# Reworking a Nanobody Against an Acyl-CoA Thioesterase

## The starting design and how it sat

The target was an acyl-CoA thioesterase from Ectothiorhodospiraceae. The binder was a nanobody, numbered here sequentially along its chain.

Target sequence: MSQTASPAADFDPKQPSSYWHWTTITIRFADEDRMGHVNNSAYSVWFEAGRVPMFTHLMKGTPEWLDTVLARQTINFWEETNYPGEVRIGGRLVSVGNRSVQSAYAAFRDDRCLASAECVNVFFDHRTRKAADPTPEIRSAMLEAIARSGF

Starting binder sequence: EVQLVESGGGLVQAGDSLRLSCTASGRISDMDYRAWFRQAPGKEREFVSVIWMLVKVTDYADSVRGRFSISADSAKNTVYLQMNSLKPEDTAVYYCAVLDRPIFIKLYSPHRYDHWGQGTQVTVSS

Every structure and binding outcome described here was computed by a model; none was measured.

In the modelled complex, the binder's CDR3 did most of the work. Phe104 lay against target Asp67, Val69, Phe124 and His126, and Ile105 against Val52 and Phe55. Lys106 reached Asp67, Met59 and the loop around Thr62, while Tyr108 covered Thr56, His57 and Lys60. Arg112 formed salt bridges with Glu64 and Asp67. CDR2 added Trp52 over Val45, Glu48 and Ala49, with Leu54, Val55 and Val57 nearby, and CDR1 added a hydrogen bond from Tyr33 to Glu48.

Each variant below was compared with the incumbent, the best design up to that point.

## Lys106Glu with Tyr108Leu

Predicted annotation for Lys106Glu with Tyr108Leu: strongly affinity-reducing. The incumbent stayed. Lys106 had hydrogen-bonded to Thr62 and to the backbone of Pro63 and Leu66, and had lain against Met59 and Asp67; Tyr108 had covered Thr56, His57 and Lys60. The model gave no reliable placement for the new side chains. An acid near the target's Asp67 probably brought repulsion, but the two mutations were not separated.

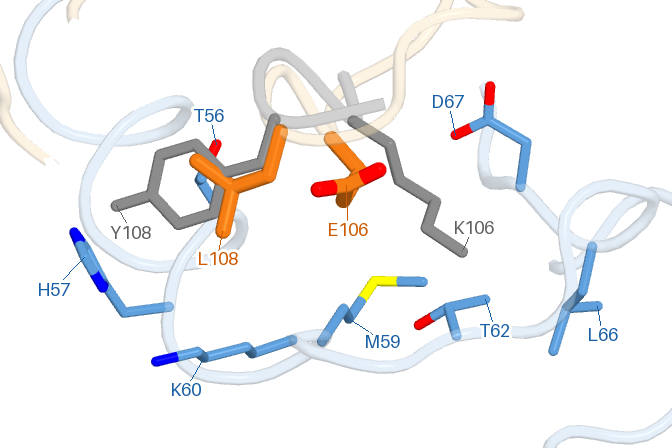
Lys106Glu and Tyr108Leu near target residues Thr56, His57, Lys60, Thr62 and Asp67, with the old side chains gray, the new ones orange and the target's blue. Here and below, any dashes link polar atoms that lie close in one sampled model; the text follows the consensus of the predictions, so the two can differ.

## Phe104Leu

Phe104Leu seemed, by prediction, to diminish affinity, so the incumbent was kept. Phe104 had touched the target's Asp67, Val69, Phe124 and His126, whereas Leu104 kept only Phe124. The likely reason is size: leucine is greasy too, but smaller and not aromatic, and it covered less of this patch.

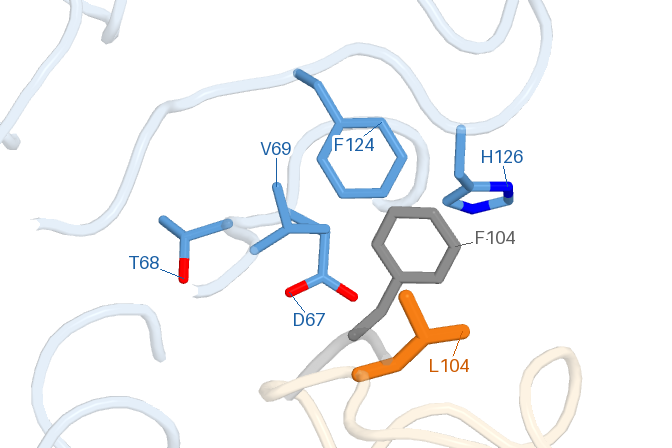
Phe104Leu beside target residues Asp67, Val69, Phe124 and His126.

## Phe104Gln with Ser109His

What was modelled in this case was Phe104Gln together with Ser109His, and the pair appeared to impair binding to the target severely. The incumbent held. Phe104 had filled the patch around Val69 and Phe124, and Ser109 had hydrogen-bonded to Glu64. Neither replacement could be placed with confidence. Polar glutamine probably suited the greasy patch poorly, though the share owed to Ser109His is unknown.

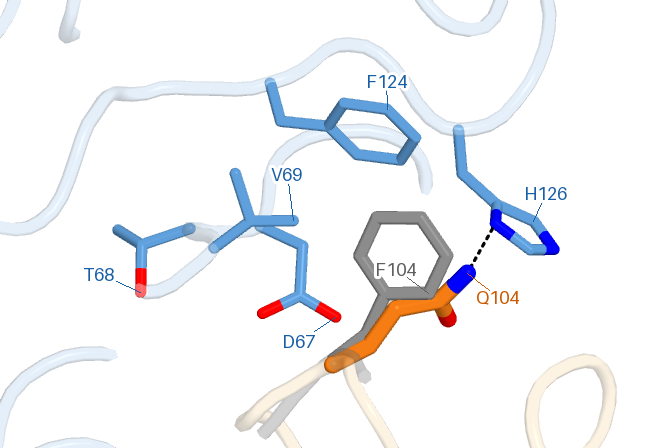
Phe104Gln beside target residues Asp67, Val69, Phe124 and His126.

## Ile105Thr

Where Ile105Thr was made, this binder's predicted affinity was roughly preserved, and the incumbent was not replaced. Ile105 had packed against the target's Val52 and Phe55, and its backbone had hydrogen-bonded to Thr56 and Asp67. Thr105 gave up Val52 and the backbone bond to Thr56, but its side chain gained hydrogen bonds to Asp67 and Thr68. New polar contacts may have offset the lost greasy ones.

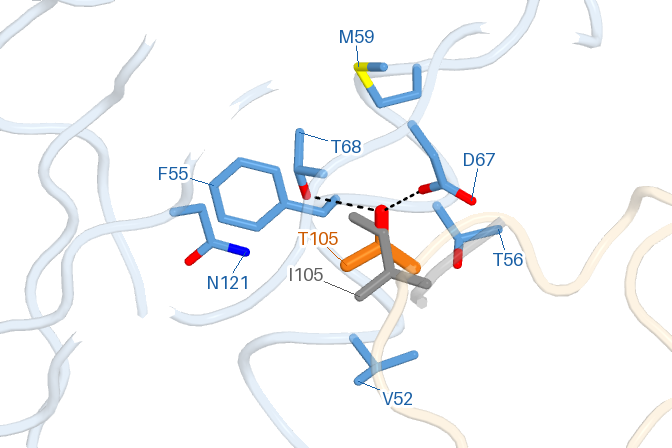
Ile105Thr near target residues Val52, Phe55, Thr56, Asp67 and Thr68.

## Tyr33Ala with Val55Gly

Predicted annotation for Tyr33Ala with Val55Gly: strongly affinity-reducing. The incumbent remained. Tyr33 had hydrogen-bonded to Glu48, and Ala33 made no lasting contact. Val55 had rested on Ile25, where Gly55 left only faint contact. Trp52, though unchanged, also lost Val45, Glu48 and Ala49. The binder's Asp30 gained a salt bridge with Arg28, and Met31 gained contact with Val45 and Glu48, apparently too little to compensate. Both mutations removed side-chain bulk, a plausible cause, but their effects cannot be divided.

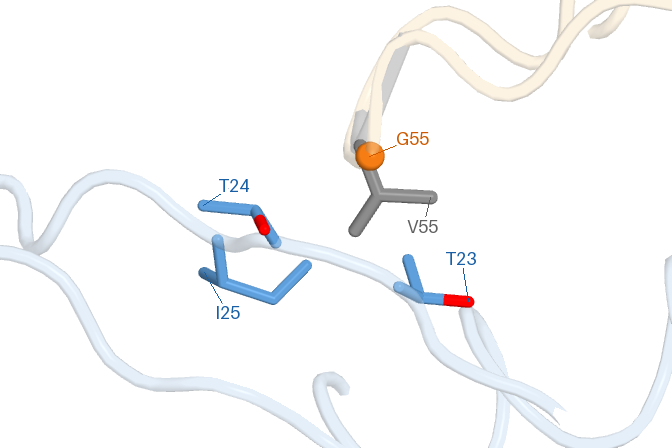
Val55Gly near target residues Thr23, Thr24 and Ile25, with the old binder laid onto the new pose.

## Trp52Asn with Ile103Leu

Trp52Asn with Ile103Leu seemed to leave predicted affinity about where it was, and the incumbent stayed. Trp52 had covered Val45, Glu48 and Ala49, while Asn52 only grazed Ala49. At 103, both side chains made slight contact with Thr68, Val69 and Leu70. Tyr33 lost its hydrogen bond to Glu48, and the binder's Met31 moved onto Val45. That contact may have offset part of the loss, but the contacts do not fully explain the even result.

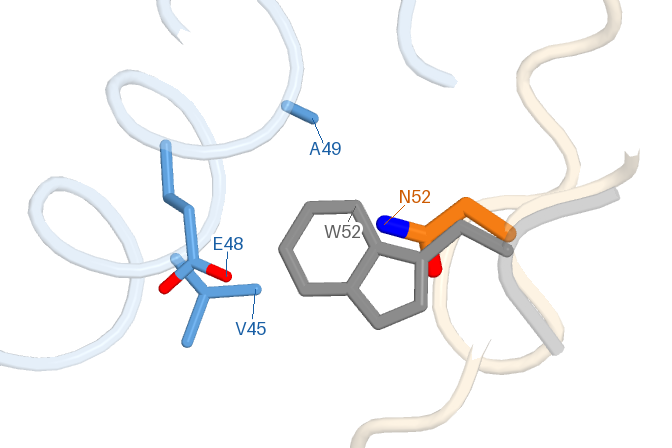
Trp52Asn near target residues Val45, Glu48 and Ala49.

## Tyr33Phe with Ile105Leu

What was modelled here was Tyr33Phe plus Ile105Leu, and the pair appeared to impair binding to the target heavily. The incumbent was retained. Tyr33 had hydrogen-bonded to Glu48, which phenylalanine, lacking the hydroxyl, cannot do. Ile105 had sat against Val52 and Phe55, and leucine is similarly greasy but differently shaped. With no trustworthy pose for either new residue, the cause stays open.

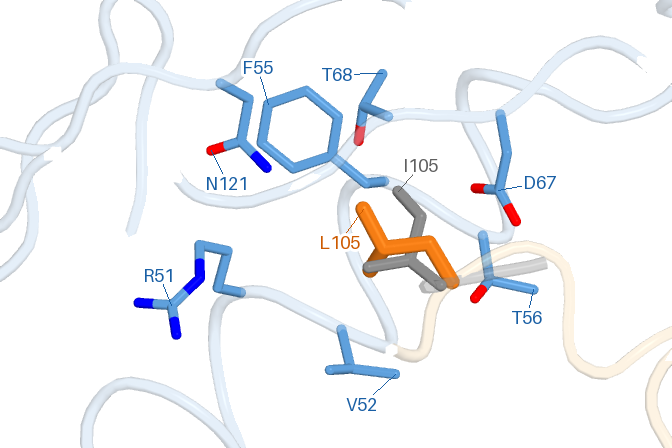
Ile105Leu near target residues Val52, Phe55, Thr56, Asp67 and Thr68.

## Arg112His

Where Arg112His was made, this binder's predicted affinity slipped a long way, and the incumbent stood. Arg112 had formed salt bridges with the target's Glu64 and Asp67, and hydrogen bonds to the Glu64 backbone and His126. His112 kept a hydrogen bond to Asp67 and its packing on His126, but lost Glu64 altogether. A new backbone hydrogen bond from Lys106 to Asp67 did not rescue it. Losing arginine's firm positive charge beside two acids is the likeliest reason.

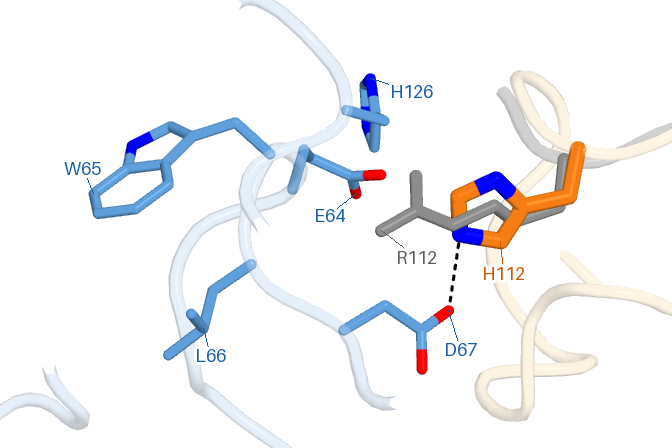
Arg112His near target residues Glu64, Asp67 and His126.

## Arg112Tyr

Predicted annotation for Arg112Tyr: strongly affinity-reducing, with the incumbent unchanged. Tyr112 preserved more than histidine had, including hydrogen bonds to the Glu64 backbone and to His126, plus packing on His126. Both salt bridges, to Glu64 and Asp67, were gone, and Tyr33 lost its bond to Glu48. This again suggests that the positive charge mattered.

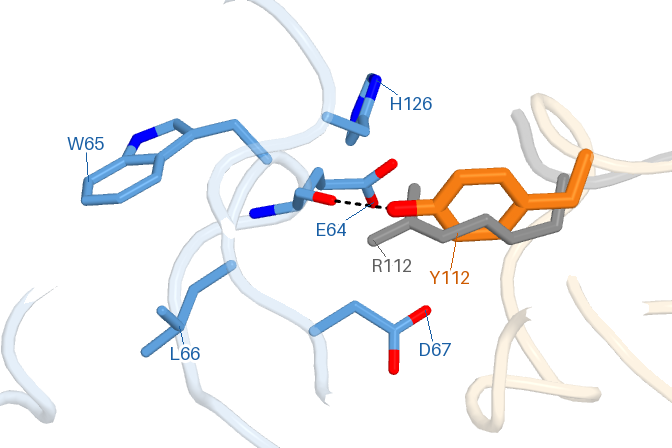
Arg112Tyr near target residues Glu64, Asp67 and His126.

## Tyr33His with Trp52Val

Tyr33His with Trp52Val seemed to diminish predicted affinity greatly, and the incumbent was kept. The originals had met the same helix of the target: Tyr33 by a hydrogen bond to Glu48, Trp52 by covering Val45, Glu48 and Ala49. The replacements had no dependable placement. Valine is much smaller than tryptophan, so lost coverage is a reasonable guess, but the pair leaves the blame undivided.

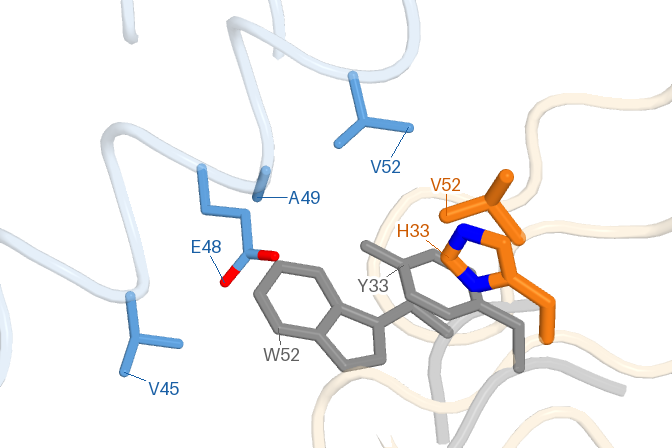
Trp52Val and Tyr33His near target residues Val45, Glu48 and Ala49.

## Lys106Arg with Tyr108Arg

What was modelled in this case was Lys106Arg with Tyr108Arg, and together they appeared to impair binding to the target badly. The incumbent survived. Arg106 kept the positive charge of Lys106, whereas Arg108 replaced an aromatic ring that had rested on Thr56, His57 and Lys60. Neither arginine settled into a credible position. Repulsion between Arg108 and the target's Lys60 may have contributed, but Lys106Arg cannot be cleared.

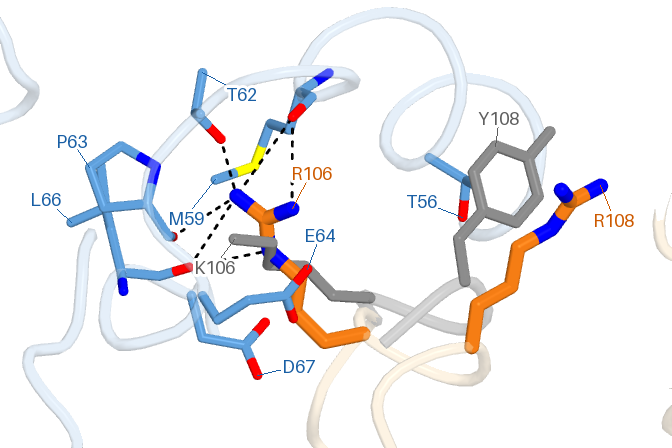
Lys106Arg and Tyr108Arg near target residues Thr56, Met59, Thr62, Glu64 and Asp67.

## Val57Ile

Where Val57Ile was made, this binder's predicted affinity slipped, so the incumbent remained. Val57 had touched Thr23; Ile57 touched Thr23 and Ile25 as well. Meanwhile, the backbone of the binder's Leu107 lost its hydrogen bond to Thr56. The extra bulk may have shifted the fit elsewhere, although the contacts offer only a partial explanation.

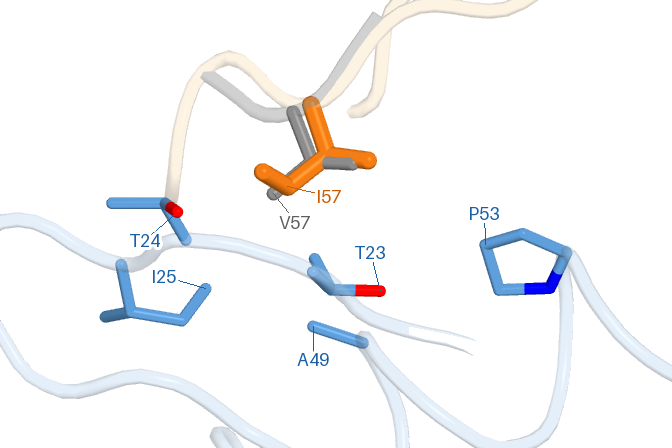
Val57Ile near target residues Thr23, Thr24 and Ile25.

## Trp52Asp with Ile103Trp

Predicted annotation for Trp52Asp with Ile103Trp: strongly affinity-reducing. The incumbent was not displaced. Trp52 had covered Val45, Glu48 and Ala49, while Ile103 had made only light contact with Thr68, Val69 and Leu70. The model was unsure where both new side chains went. An acid facing the target's Glu48 would be expected to repel it, but the bulky Trp103 could equally have done harm.

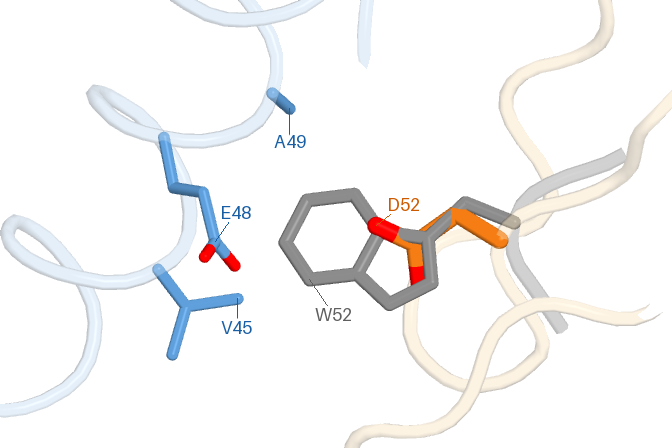
Trp52Asp near target residues Val45, Glu48 and Ala49.

## Tyr108Phe

Tyr108Phe seemed to enhance predicted affinity, and this variant became the new incumbent. Phe108 rested on the same target residues as Tyr108 had: Thr56, His57 and Lys60. Ile105 also gained contact with Thr68. The tyrosine hydroxyl had shown no hydrogen bond to the target, so removing it probably spared a polar group that earned nothing there.

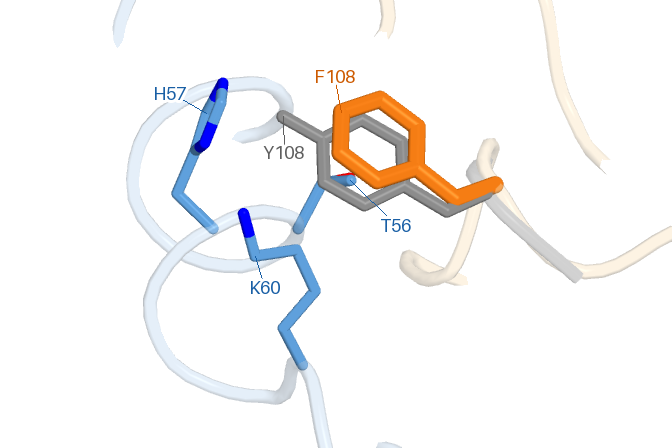
Tyr108Phe near target residues Thr56, His57 and Lys60.

## Leu54Arg with Ile105Thr

What was modelled next, on the Phe108 background, was Leu54Arg with Ile105Thr, and the pair appeared to enhance binding to the target. It became the incumbent. Arg54 still touched Arg28 and Val45, despite two like charges lying close. Thr105 gave up Val52 but hydrogen-bonded through its side chain to Asp67 and Thr68. Met31 reached Val45 and Leu107 reached Thr56, while Asp62 lost its salt bridge with Lys60. Polar contacts at 105 may have helped, yet Ile105Thr alone had been roughly neutral in the earlier background, and Leu54Arg was never tested alone.

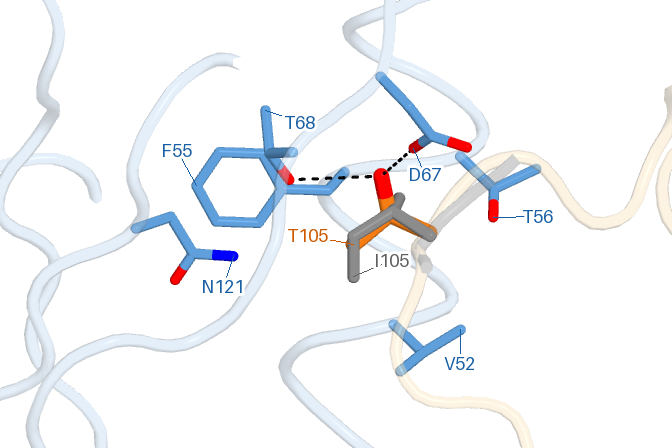
Ile105Thr near target residues Val52, Phe55, Thr56, Asp67 and Thr68.

## Phe108Trp

Where Phe108Trp was made, this binder's predicted affinity slipped, and the incumbent stayed. Trp108 touched the same Thr56, His57 and Lys60. The Asp62 salt bridge with Lys60 returned and the Lys106 backbone bonded to Asp67, but Leu107 lost its packing on Thr56. Tryptophan's greater size may have disturbed the fit; the contact changes alone do not settle it.

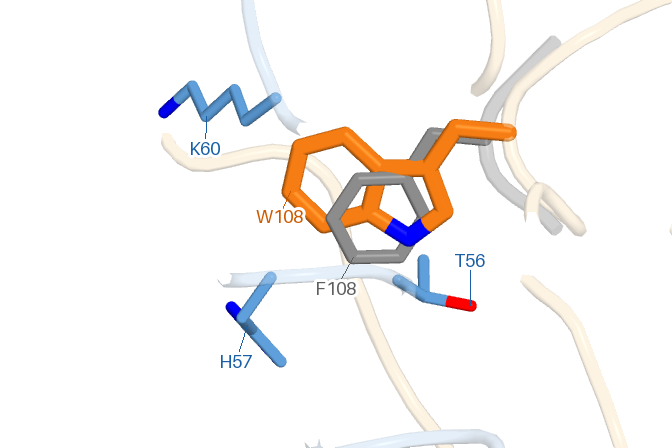
Phe108Trp near target residues Thr56, His57 and Lys60.

## The final design

The overall best was the variant carrying Leu54Arg, Ile105Thr and Tyr108Phe, predicted to bind far better than the starting design.

Final binder sequence: EVQLVESGGGLVQAGDSLRLSCTASGRISDMDYRAWFRQAPGKEREFVSVIWMRVKVTDYADSVRGRFSISADSAKNTVYLQMNSLKPEDTAVYYCAVLDRPIFTKLFSPHRYDHWGQGTQVTVSS

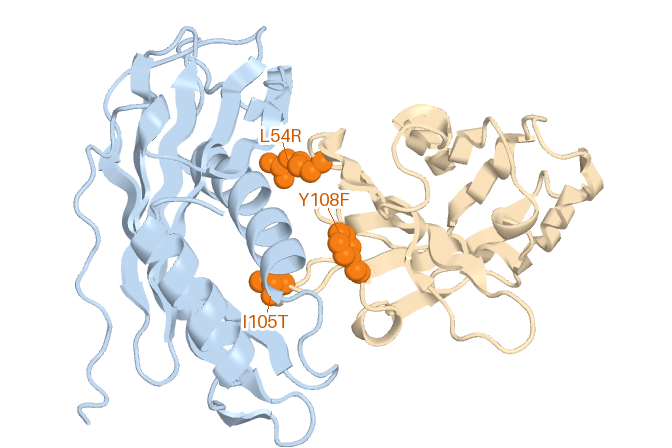
The whole final complex, with the target pale blue, the binder pale orange and the side chains that differ from the start shown as orange spheres.

## What this target wants from a binder

The predictions favored a CDR3 that carried most of the interface. Position 104 wanted a large aromatic side chain for the patch around Val69 and Phe124; leucine was too little, and glutamine fared badly in a pair. Position 112 wanted arginine, facing Glu64 and Asp67, since neither histidine nor tyrosine replaced it.

Position 108 favored phenylalanine over both tyrosine and tryptophan against Thr56, His57 and Lys60. Position 105 tolerated threonine, which could bond to Asp67 and Thr68. Lysine at 106 looked well suited to its acidic and polar surroundings, but its replacements were tested only alongside changes at 108.

In CDR2, valine at 57 was preferred to isoleucine. Arginine at 54 was acceptable in the best design, though its own contribution is unknown. Position 52 was ambiguous: asparagine was tolerated beside Ile103Leu, while valine and aspartate appeared in failing pairs. Changes at 33 and 55 also came only in pairs that fared badly, so keeping tyrosine and valine there is the cautious choice.

The clearest things to avoid, on these predictions, were losing the positive charge at 112, shrinking the aromatic at 104, and adding bulk at 57 or 108.